The target is thioredoxin domain-containing protein 17 from the salmon louse, Lepeophtheirus salmonis, or possibly one domain of it. The site is a mostly helical surface where nonpolar side chains lie beside an acidic stretch, and the binder is a nanobody, numbered sequentially along its chain. All structures and outcomes here are computed, so experiments might show different effects on binding.

Target sequence: MKADVHGYEGFLSKVKEMEALGGTLAVLFTGSIDPSSGKSWCPDCVVAEPIVDSVMKDKTEVHFLRVFVGPRDFWKDPQCPFRTNPDTRLKSIPTLIIWKSQSKLDGYDITDPNLIAMLFED

Starting nanobody: QVQLQESGGGVVGPGGSLRLACAFSGRTSSIYLVAWFRQTPGEERDFVAAIGLDGDITSYGDFVEGRFTITRDNAKNTVNLQMNFLKPEDTADYYCAAYSKSDDGSSKVYWGQGTQVTVSS

Folding the sequences together gives this model.
């Protein structure tokens, strides 16, 4: 299953639904579209998203959830729930995690397709 | 450890073409992705195009609309951006960025100095 959600409450609801499917769930946290420009406020996310999508295209057995974290000001707040939630504890975006595991890829490493693919290796 | 030099910017009329080049030197074998960005003063940096190792992955910003083509020449250690059907809104400083693996396995980004593209009648 593949899905997109917007905001923290949408993330909580959808990740619970997709976790219930069983198997591996990959979650990509990315910057939201700025309505005034029609573009993502996160240029690093724009670079990473097509690379992540290309690798995930070949992982048809993996559930994939893309999470748009909200406006830039919401994300930059140190109390942002994506940063404080013990199951996410995000420090930066873009970030790709395997849900409920220690497997995580962030910074510029998320632009390396070999490292993305390695998240799914035993 | 990686140095980048952009070239090919200039002034062109609407509908014209330019070919930008990004030349790499230093530890070039560690580069796994090259991207072009553009920026106008006072605005956020826009993603233009990216190309992966051996050209396997190519991607473009939505505003490109099929007008630009990114290519890689491994023999010359260059990445080129062919820009066709240029519009005034394409006026910006264009930067290349090289995504590289450090000795410790971490990824780093190296930036060029930029090349100005001006589209005016």
């Amino acid at each position: 299953m593949k899905a997109d959600v917007h905001g923290y409450e949408g993330f909580l609801s959808k990740v619970k639904e997709m976790e219930a499917l069983g198997g591996t769930l990959a979650v990509l946290f990315t910057g939201s579209i700025d309505p005034s420009s029609g573009k993502s406020w996160c240029p690093d996310c724009v670079v990473a998203e097509p690379i992540v999508d290309s690798v995930m295209k070949d992982k048809t057995e993996v559930h994939f959830l893309r999470v748009f974290v909200g406006p830039r000001d919401f994300w930059k707040d140190p109390q942002c729930p994506f940063r404080t939630n013990p199951d996410t504890r995000l420090k930066s975006i873009p970030t790709l995690i395997i849900w409920k595991s220690q497997s995580k890829l962030d910074g510029y490493d998320i632009t390396d397709p070999n490292l993305i693919a390695m998240l799914f290796e035993d | 450890q990686v140095q980048l030099q952009e070239s090919g910017g200039g002034v062109v009329g609407p509908g014209g073409s330019l070919r930008l080049a990004c030349a790499f030197s230093g530890r070039t074998s560690s580069i796994y992705l090259v991207a072009w960005f553009r920026q106008t003063p006072g605005e956020e940096r826009d993603f233009v195009a990216a190309i992966g190792l051996d050209g396997d992955i190519t991607s473009y910003g939505d505003f490109v609309e099929g007008r630009f083509t990114i290519t890689r020449d491994n023999a010359k250690n260059t990445v080129n951006l062919q820009m066709n059907f240029l519009k005034p809104e394409d006026t910006a400083d264009y930067y290349c960025a090289a995504y590289s693996k450090s000795d410790d396995g971490s990824s780093k980004v190296y930036w060029g100095q930029g090349t100005q593209v001006t589209v005016s009648s």

Each candidate is compared with the reference, the best design so far, which is initially the starting nanobody.

We begin with Val109Gln in CDR3, where the valine rests against the target's Tyr108. Predicted affinity is higher, and this candidate becomes the reference. Glutamine preserves the packing and adds a hydrogen bond to the tyrosine, whose polar hydroxyl and flat ring probably suit a side chain that can do both.

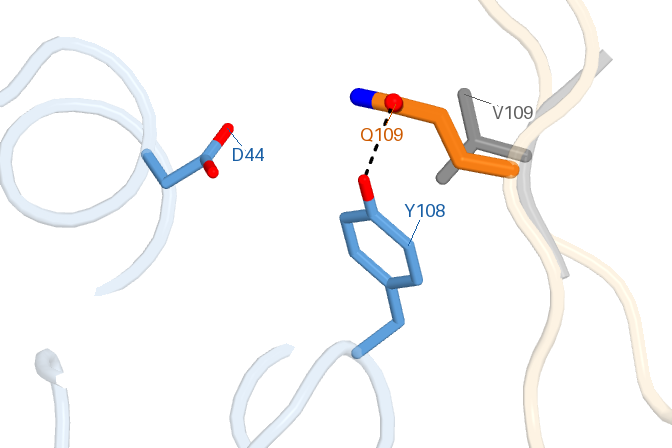
Val109Gln near the target's Asp44 and Tyr108, with the old side chain gray, the new one orange and target residues blue. These views use one predicted model apiece and draw its polar contacts as dashes; a bond that most other predictions lack is treated as absent in the text.

The next candidate combines Tyr99Arg, Ser106Thr and Ser107Lys in CDR3. Tyr99 lies against the target's Tyr108 and Thr111, and Ser106 grazes its Asp109. Ser107 packs against the target's Tyr108 and Asp109, hydrogen bonding to the aspartate through both backbone and side chain. The trio is predicted to diminish binding sharply, and no reliable pose emerges. Losing aromatic packing and a short polar anchor may outweigh any attraction to the acidic surface, though the individual effects cannot be separated.

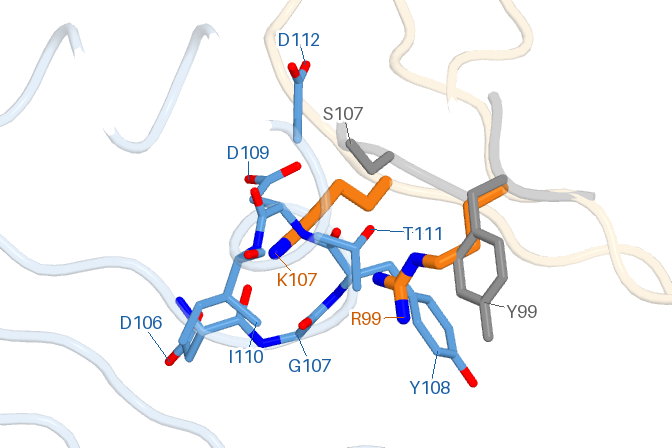
Ser107Lys and Tyr99Arg laid onto the reference pose, near the target's Tyr108, Asp109 and Thr111.

Gln109Pro replaces the CDR3 glutamine that packs and hydrogen bonds with the target's Tyr108. It underperforms in silico. Proline still touches the ring but cannot supply the hydrogen bond, a likely cause. Elsewhere, the binder's Tyr99 gains contact with the target's Val47, while its Glu44 loses a salt bridge to the target's Arg72 and its Ser107 stops packing against Asp109.

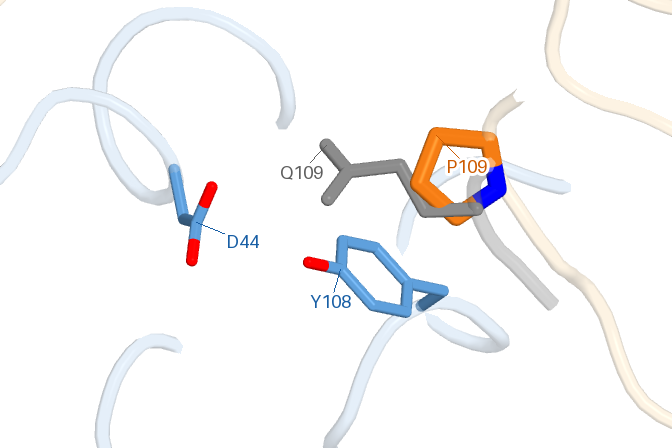
Gln109Pro beside the target's Asp44 and Tyr108.

In CDR1, Leu33Val shortens a side chain that leans on the target's Ile51. This is expected to hurt considerably. Valine still reaches Ile51, and again the binder's Tyr99 picks up the target's Val47 while Ser107 loses its packing on Asp109. These shifts hardly explain so large a drop, but valine may fill the nonpolar space less well.

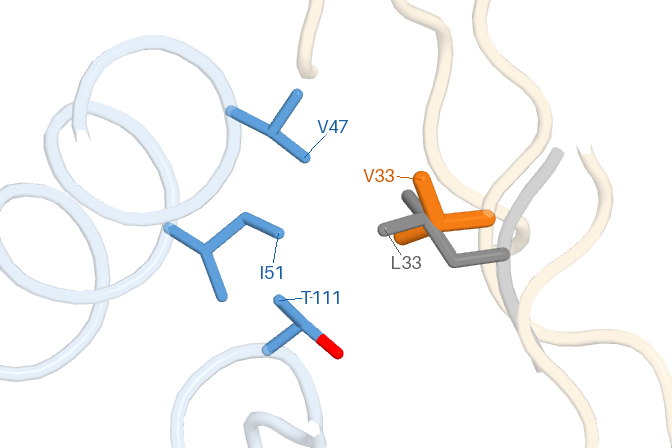
Leu33Val among the target's Val47, Ile51 and Thr111.

Gly52Leu puts a side chain at a CDR2 position that has no consistent contact with the target. The mutation is predicted to boost binding and is carried into the reference. Leu52 settles against the target's Pro113, and the binder's Leu33 now also reaches the target's Thr111. Covering the nonpolar proline ring, which glycine cannot do, plausibly accounts for the gain.

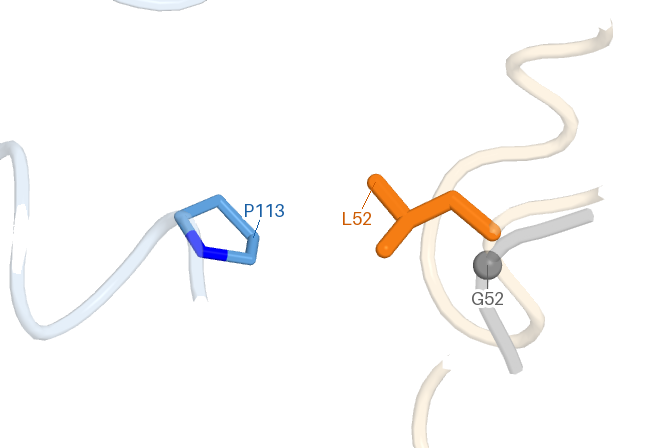
Gly52Leu next to the target's Pro113.

Leu33Phe enlarges the CDR1 residue that now touches the target's Ile51 and Thr111. Predicted affinity is much lower. Phenylalanine keeps both contacts and adds the target's Val47, so touching more residues does not guarantee a better fit. With smaller and larger replacements both faring badly, this spot seems to need leucine's particular size and shape.

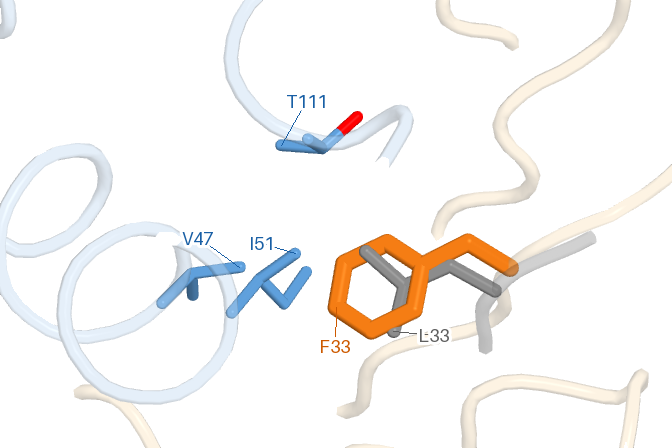
Leu33Phe with the target's Val47, Ile51 and Thr111.

Leu52Ile swaps the CDR2 leucine on the target's Pro113 for its isomer. The candidate underperforms the reference in silico. Isoleucine retains Pro113 and also meets the target's Ile51, so the contacts offer no explanation. Branching closer to the backbone may suit this position less well.

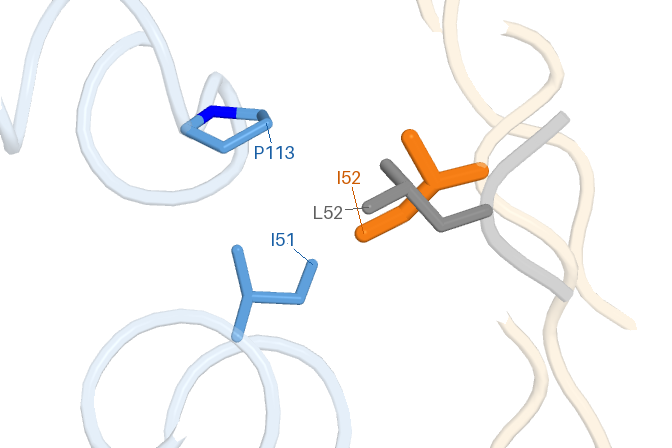
Leu52Ile near the target's Ile51 and Pro113.

Tyr32Arg and Leu33Lys in CDR1 are tried together with Gly105Ser in CDR3. Tyr32 hydrogen bonds to the target's Thr111 and Tyr108 backbone, and packs against Thr111 and Asp112. Leu33 contacts the target's Ile51 and Thr111, while Gly105 only brushes its Asp109 and Leu115. The combination is expected to hurt badly, and the modelled complex has no dependable arrangement. Placing charges where a ring and a leucine were packed is a plausible cause, though no single mutation can be blamed from this candidate.

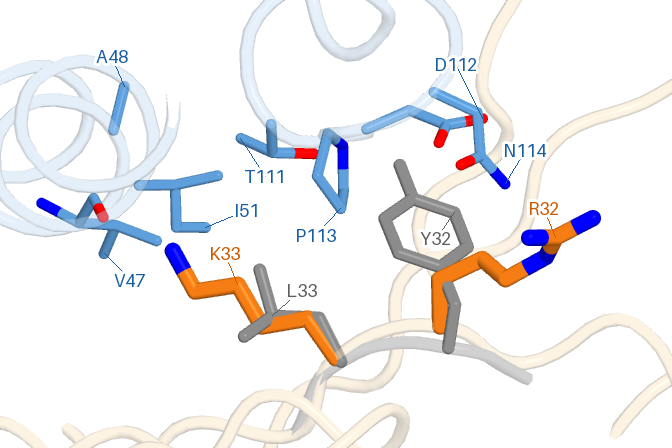
Leu33Lys and Tyr32Arg laid onto the reference pose, near the target's Ile51, Thr111 and Asp112.

Another candidate joins Leu52Phe in CDR2 with Ser107Lys and Lys108Ser in CDR3. Leu52 covers the target's Pro113, Ser107 holds its Tyr108 and Asp109, and the binder's Lys108 makes only glancing contact with the target's Tyr108. Predicted affinity is far lower, with the binding geometry left uncertain. Both candidates containing Ser107Lys have fared this way, which casts suspicion on the long lysine without isolating it.

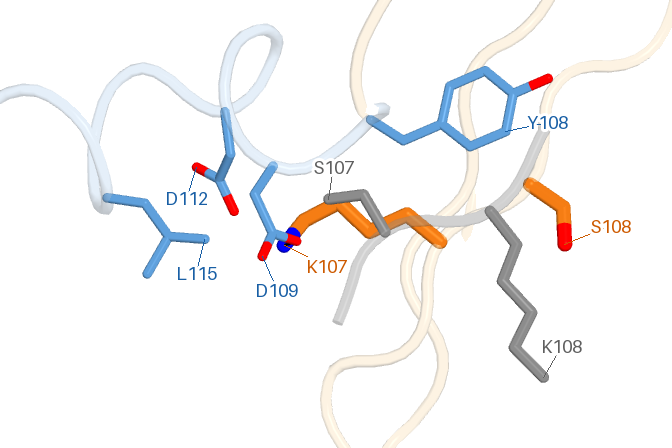
Ser107Lys and Lys108Ser near the target's Tyr108, Asp109, Asp112 and Leu115.

Gly105Arg is tested alone, at the CDR3 glycine that skims the target's Asp109 and Leu115. It is predicted to diminish binding greatly. No trustworthy pose is available to show why. In this reference, the loop may have trouble accommodating a large side chain in place of flexible glycine.

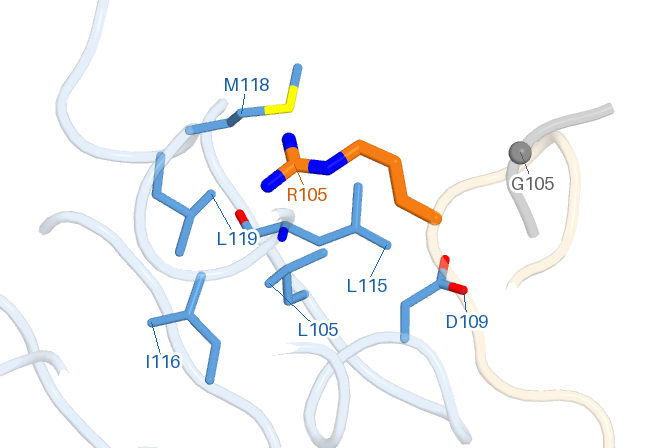
Gly105Arg laid onto the reference pose, near the target's Asp109, Leu115 and Met118.

Ser107Pro replaces the CDR3 serine that touches the target's Tyr108 and hydrogen bonds to its Asp109. This is expected to hurt. Proline packs against the target's Tyr108, Asp109 and Leu115, but it has neither a hydroxyl nor a backbone NH, and the hydrogen bonds disappear. The binder's Tyr32 also loses its bond to the target's Tyr108 backbone. The added packing apparently cannot repay these losses.

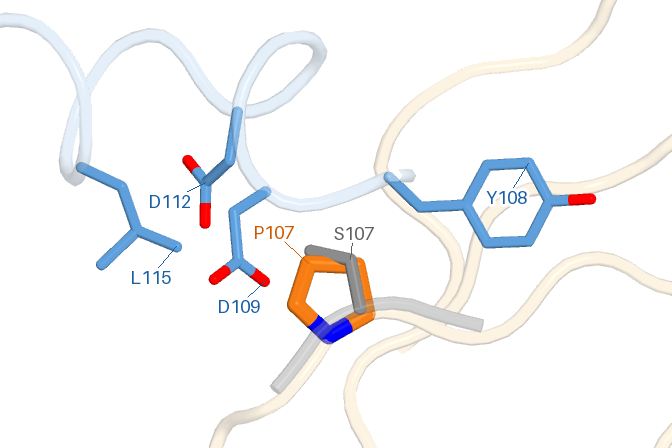
Ser107Pro with the target's Tyr108, Asp109, Asp112 and Leu115.

Leu33Trp in CDR1 comes with Lys101Asn and Gly105Asn in CDR3. Leu33 sits against the target's Ile51 and Thr111, Lys101 forms a salt bridge with its Asp112, and Gly105 lies at the edge of its Asp109 and Leu115. In silico the candidate underperforms by a wide margin and finds no convincing placement. Tryptophan may be too bulky where phenylalanine already fared poorly, and asparagine cannot form the salt bridge, but their shares are unknown.

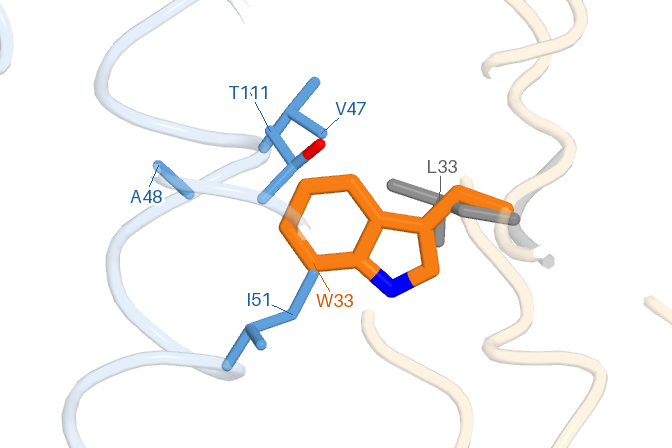
Leu33Trp laid onto the reference pose, among the target's Val47, Ala48, Ile51 and Thr111.

Ser107Thr adds a methyl group to the CDR3 serine that engages the target's Tyr108 and Asp109. Predicted affinity is lower. Threonine keeps the hydrogen bonds to Asp109 and packs against it, and the binder's Lys101 gains a salt bridge to that aspartate. As with proline, however, the binder's Tyr32 loses its bond to the target's Tyr108 backbone. Extra bulk at binder position 107 may therefore disturb a neighbouring interaction.

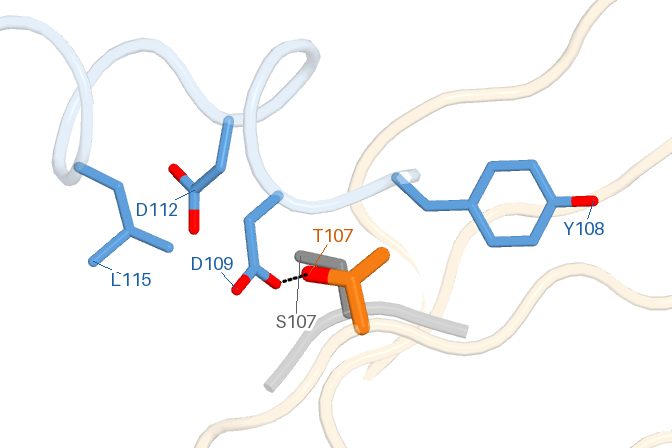
Ser107Thr beside the target's Tyr108, Asp109, Asp112 and Leu115.

Tyr32Arg is now tried by itself, replacing the CDR1 ring that bonds to the target's Tyr108 backbone and Thr111 and rests on Thr111 and Asp112. Binding is predicted to diminish severely, and the pose becomes unreliable. Although arginine could in principle pair with the target's Asp112, it probably cannot reproduce a rigid ring holding a hydroxyl in place.

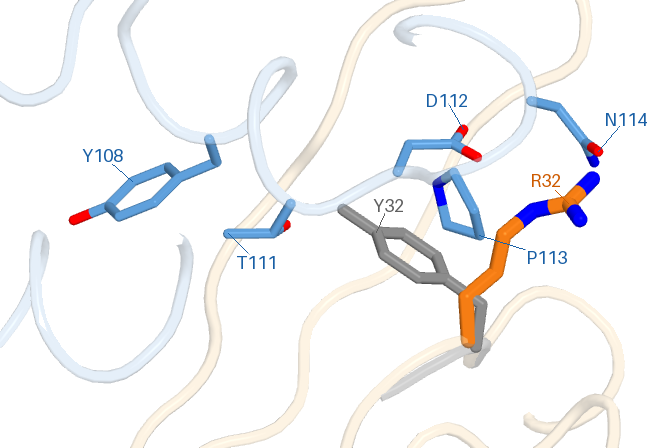
Tyr32Arg laid onto the reference pose, near the target's Tyr108, Thr111 and Asp112.

The following candidate carries Ile57Leu in CDR2 with Lys101Arg and Gly105Arg in CDR3. Ile57 has no persistent target contact in the reference, Lys101 pairs with the target's Asp112, and Gly105 scarcely meets its Asp109 and Leu115. The combination outperforms in silico, and all three mutations enter the reference.

Leu57 packs against the target's Pro50 and Ile51, Arg101 keeps the salt bridge to Asp112 while also lying against it, and Arg105 reaches the target's Met118. Broader packing may explain the gain, but no one mutation can take the credit. Gly105Arg alone was strongly unfavorable, so its effect appears to depend on the accompanying changes.

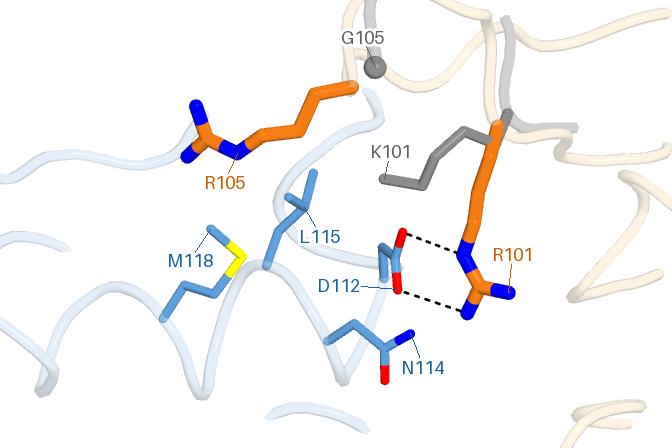
Lys101Arg and Gly105Arg near the target's Asp112, Leu115 and Met118.

Asp104Ser removes a negative charge from a CDR3 position with no lasting target contact. Predicted affinity is essentially unchanged, and the reference stays. Serine also makes no regular contact, though the binder's Ser107 regains packing on the target's Asp109. Position 104 is probably too far from the surface for this swap to matter.

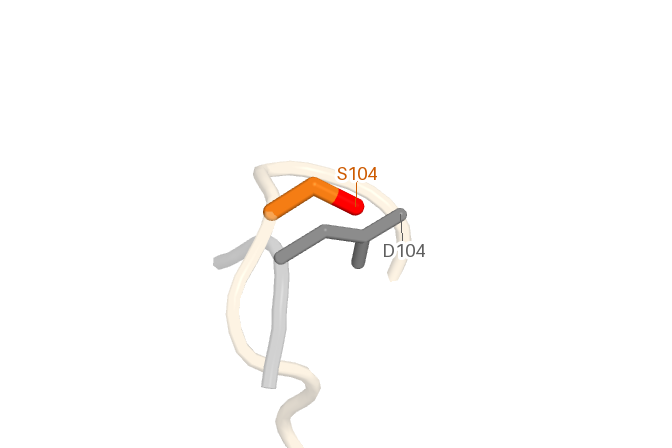
Asp104Ser, with no target residue close enough to be drawn.

Ser106Arg introduces a positive charge where CDR3 lightly touches the target's Asp109. The candidate performs about the same in silico and is not adopted. Arginine only grazes the target's Asp106 and Asp109 and forms no salt bridge, suggesting that mere proximity to acidic residues adds little.

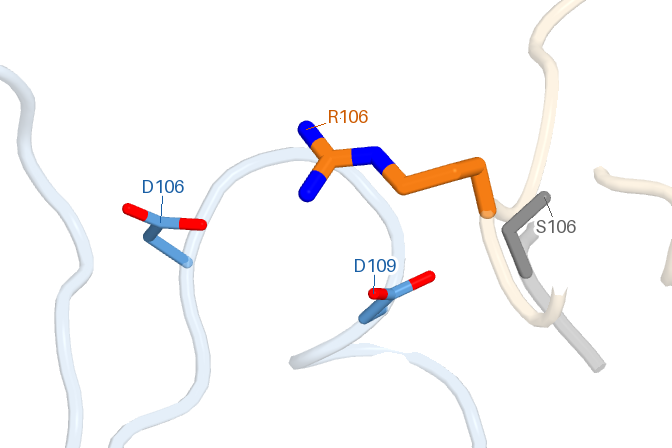
Ser106Arg near the target's Asp106 and Asp109.

Tyr32Leu in CDR1 is combined with Ser106Asn and Ser107Thr in CDR3. Tyr32 ties into the target's Tyr108, Thr111 and Asp112, Ser106 brushes its Asp109, and Ser107 grips its Tyr108 and Asp109. These mutations are expected to hurt substantially. Leu32 retains only packing on the target's Asp112, Asn106 stays marginal, Thr107 keeps the bonds to Asp109, and the binder's Tyr99 gains contact with the target's Val47. Losing the tyrosine's hydrogen bonds likely compounds the cost seen with Ser107Thr alone, although Tyr32Leu is not isolated.

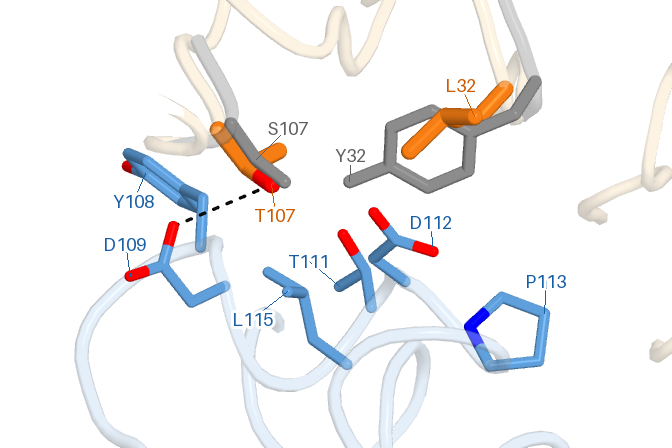
Ser107Thr and Tyr32Leu near the target's Tyr108, Asp109, Thr111 and Asp112.

The best design overall carries Gly52Leu, Ile57Leu, Lys101Arg, Gly105Arg and Val109Gln. It far outperforms the starting nanobody in silico, and its interface is modelled with confidence.

Final nanobody: QVQLQESGGGVVGPGGSLRLACAFSGRTSSIYLVAWFRQTPGEERDFVAAILLDGDLTSYGDFVEGRFTITRDNAKNTVNLQMNFLKPEDTADYYCAAYSRSDDRSSKQYWGQGTQVTVSS

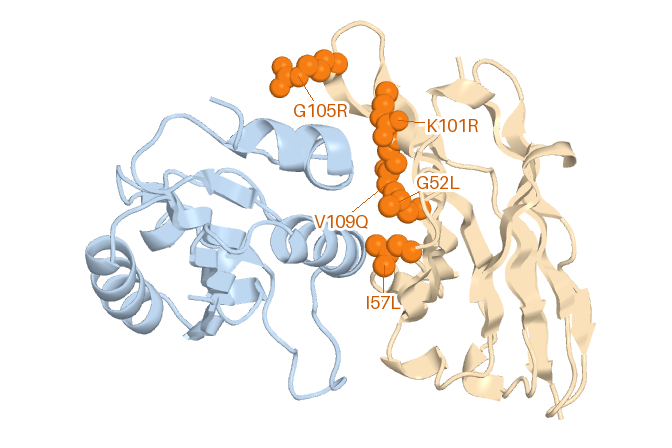
The whole final complex, with the target pale blue, the binder pale orange and side chains that differ from the start as orange spheres.

For the target's stretch from Tyr108 to Asp112, the predictions favor precisely placed hydrogen bonds backed by packing. The binder supplies these through tyrosine at 32, a small serine at 107 and glutamine at 109, with Tyr99 adding aromatic contact and a positive residue at 101 meeting the target's Asp112. On the target's nonpolar Pro50, Ile51 and Pro113, they favor leucines at binder positions 33 and 52, with Leu57 supported as part of a combination. Arg105 on the target's Met118 is favored only alongside Leu57 and Arg101.

The framework, never mutated here, completes the modelled interface. Its Phe37 and Phe47 cover the target's Pro43, Val46 and Val47, while its Glu44 and Asp46 pair with the target's Arg72 and Lys39, respectively. The predictions argue against resizing the binder's Leu33, replacing Tyr32, enlarging Ser107, or putting isoleucine at 52 or proline at 109. They give no reason to add positive charge simply because the target has acidic residues nearby.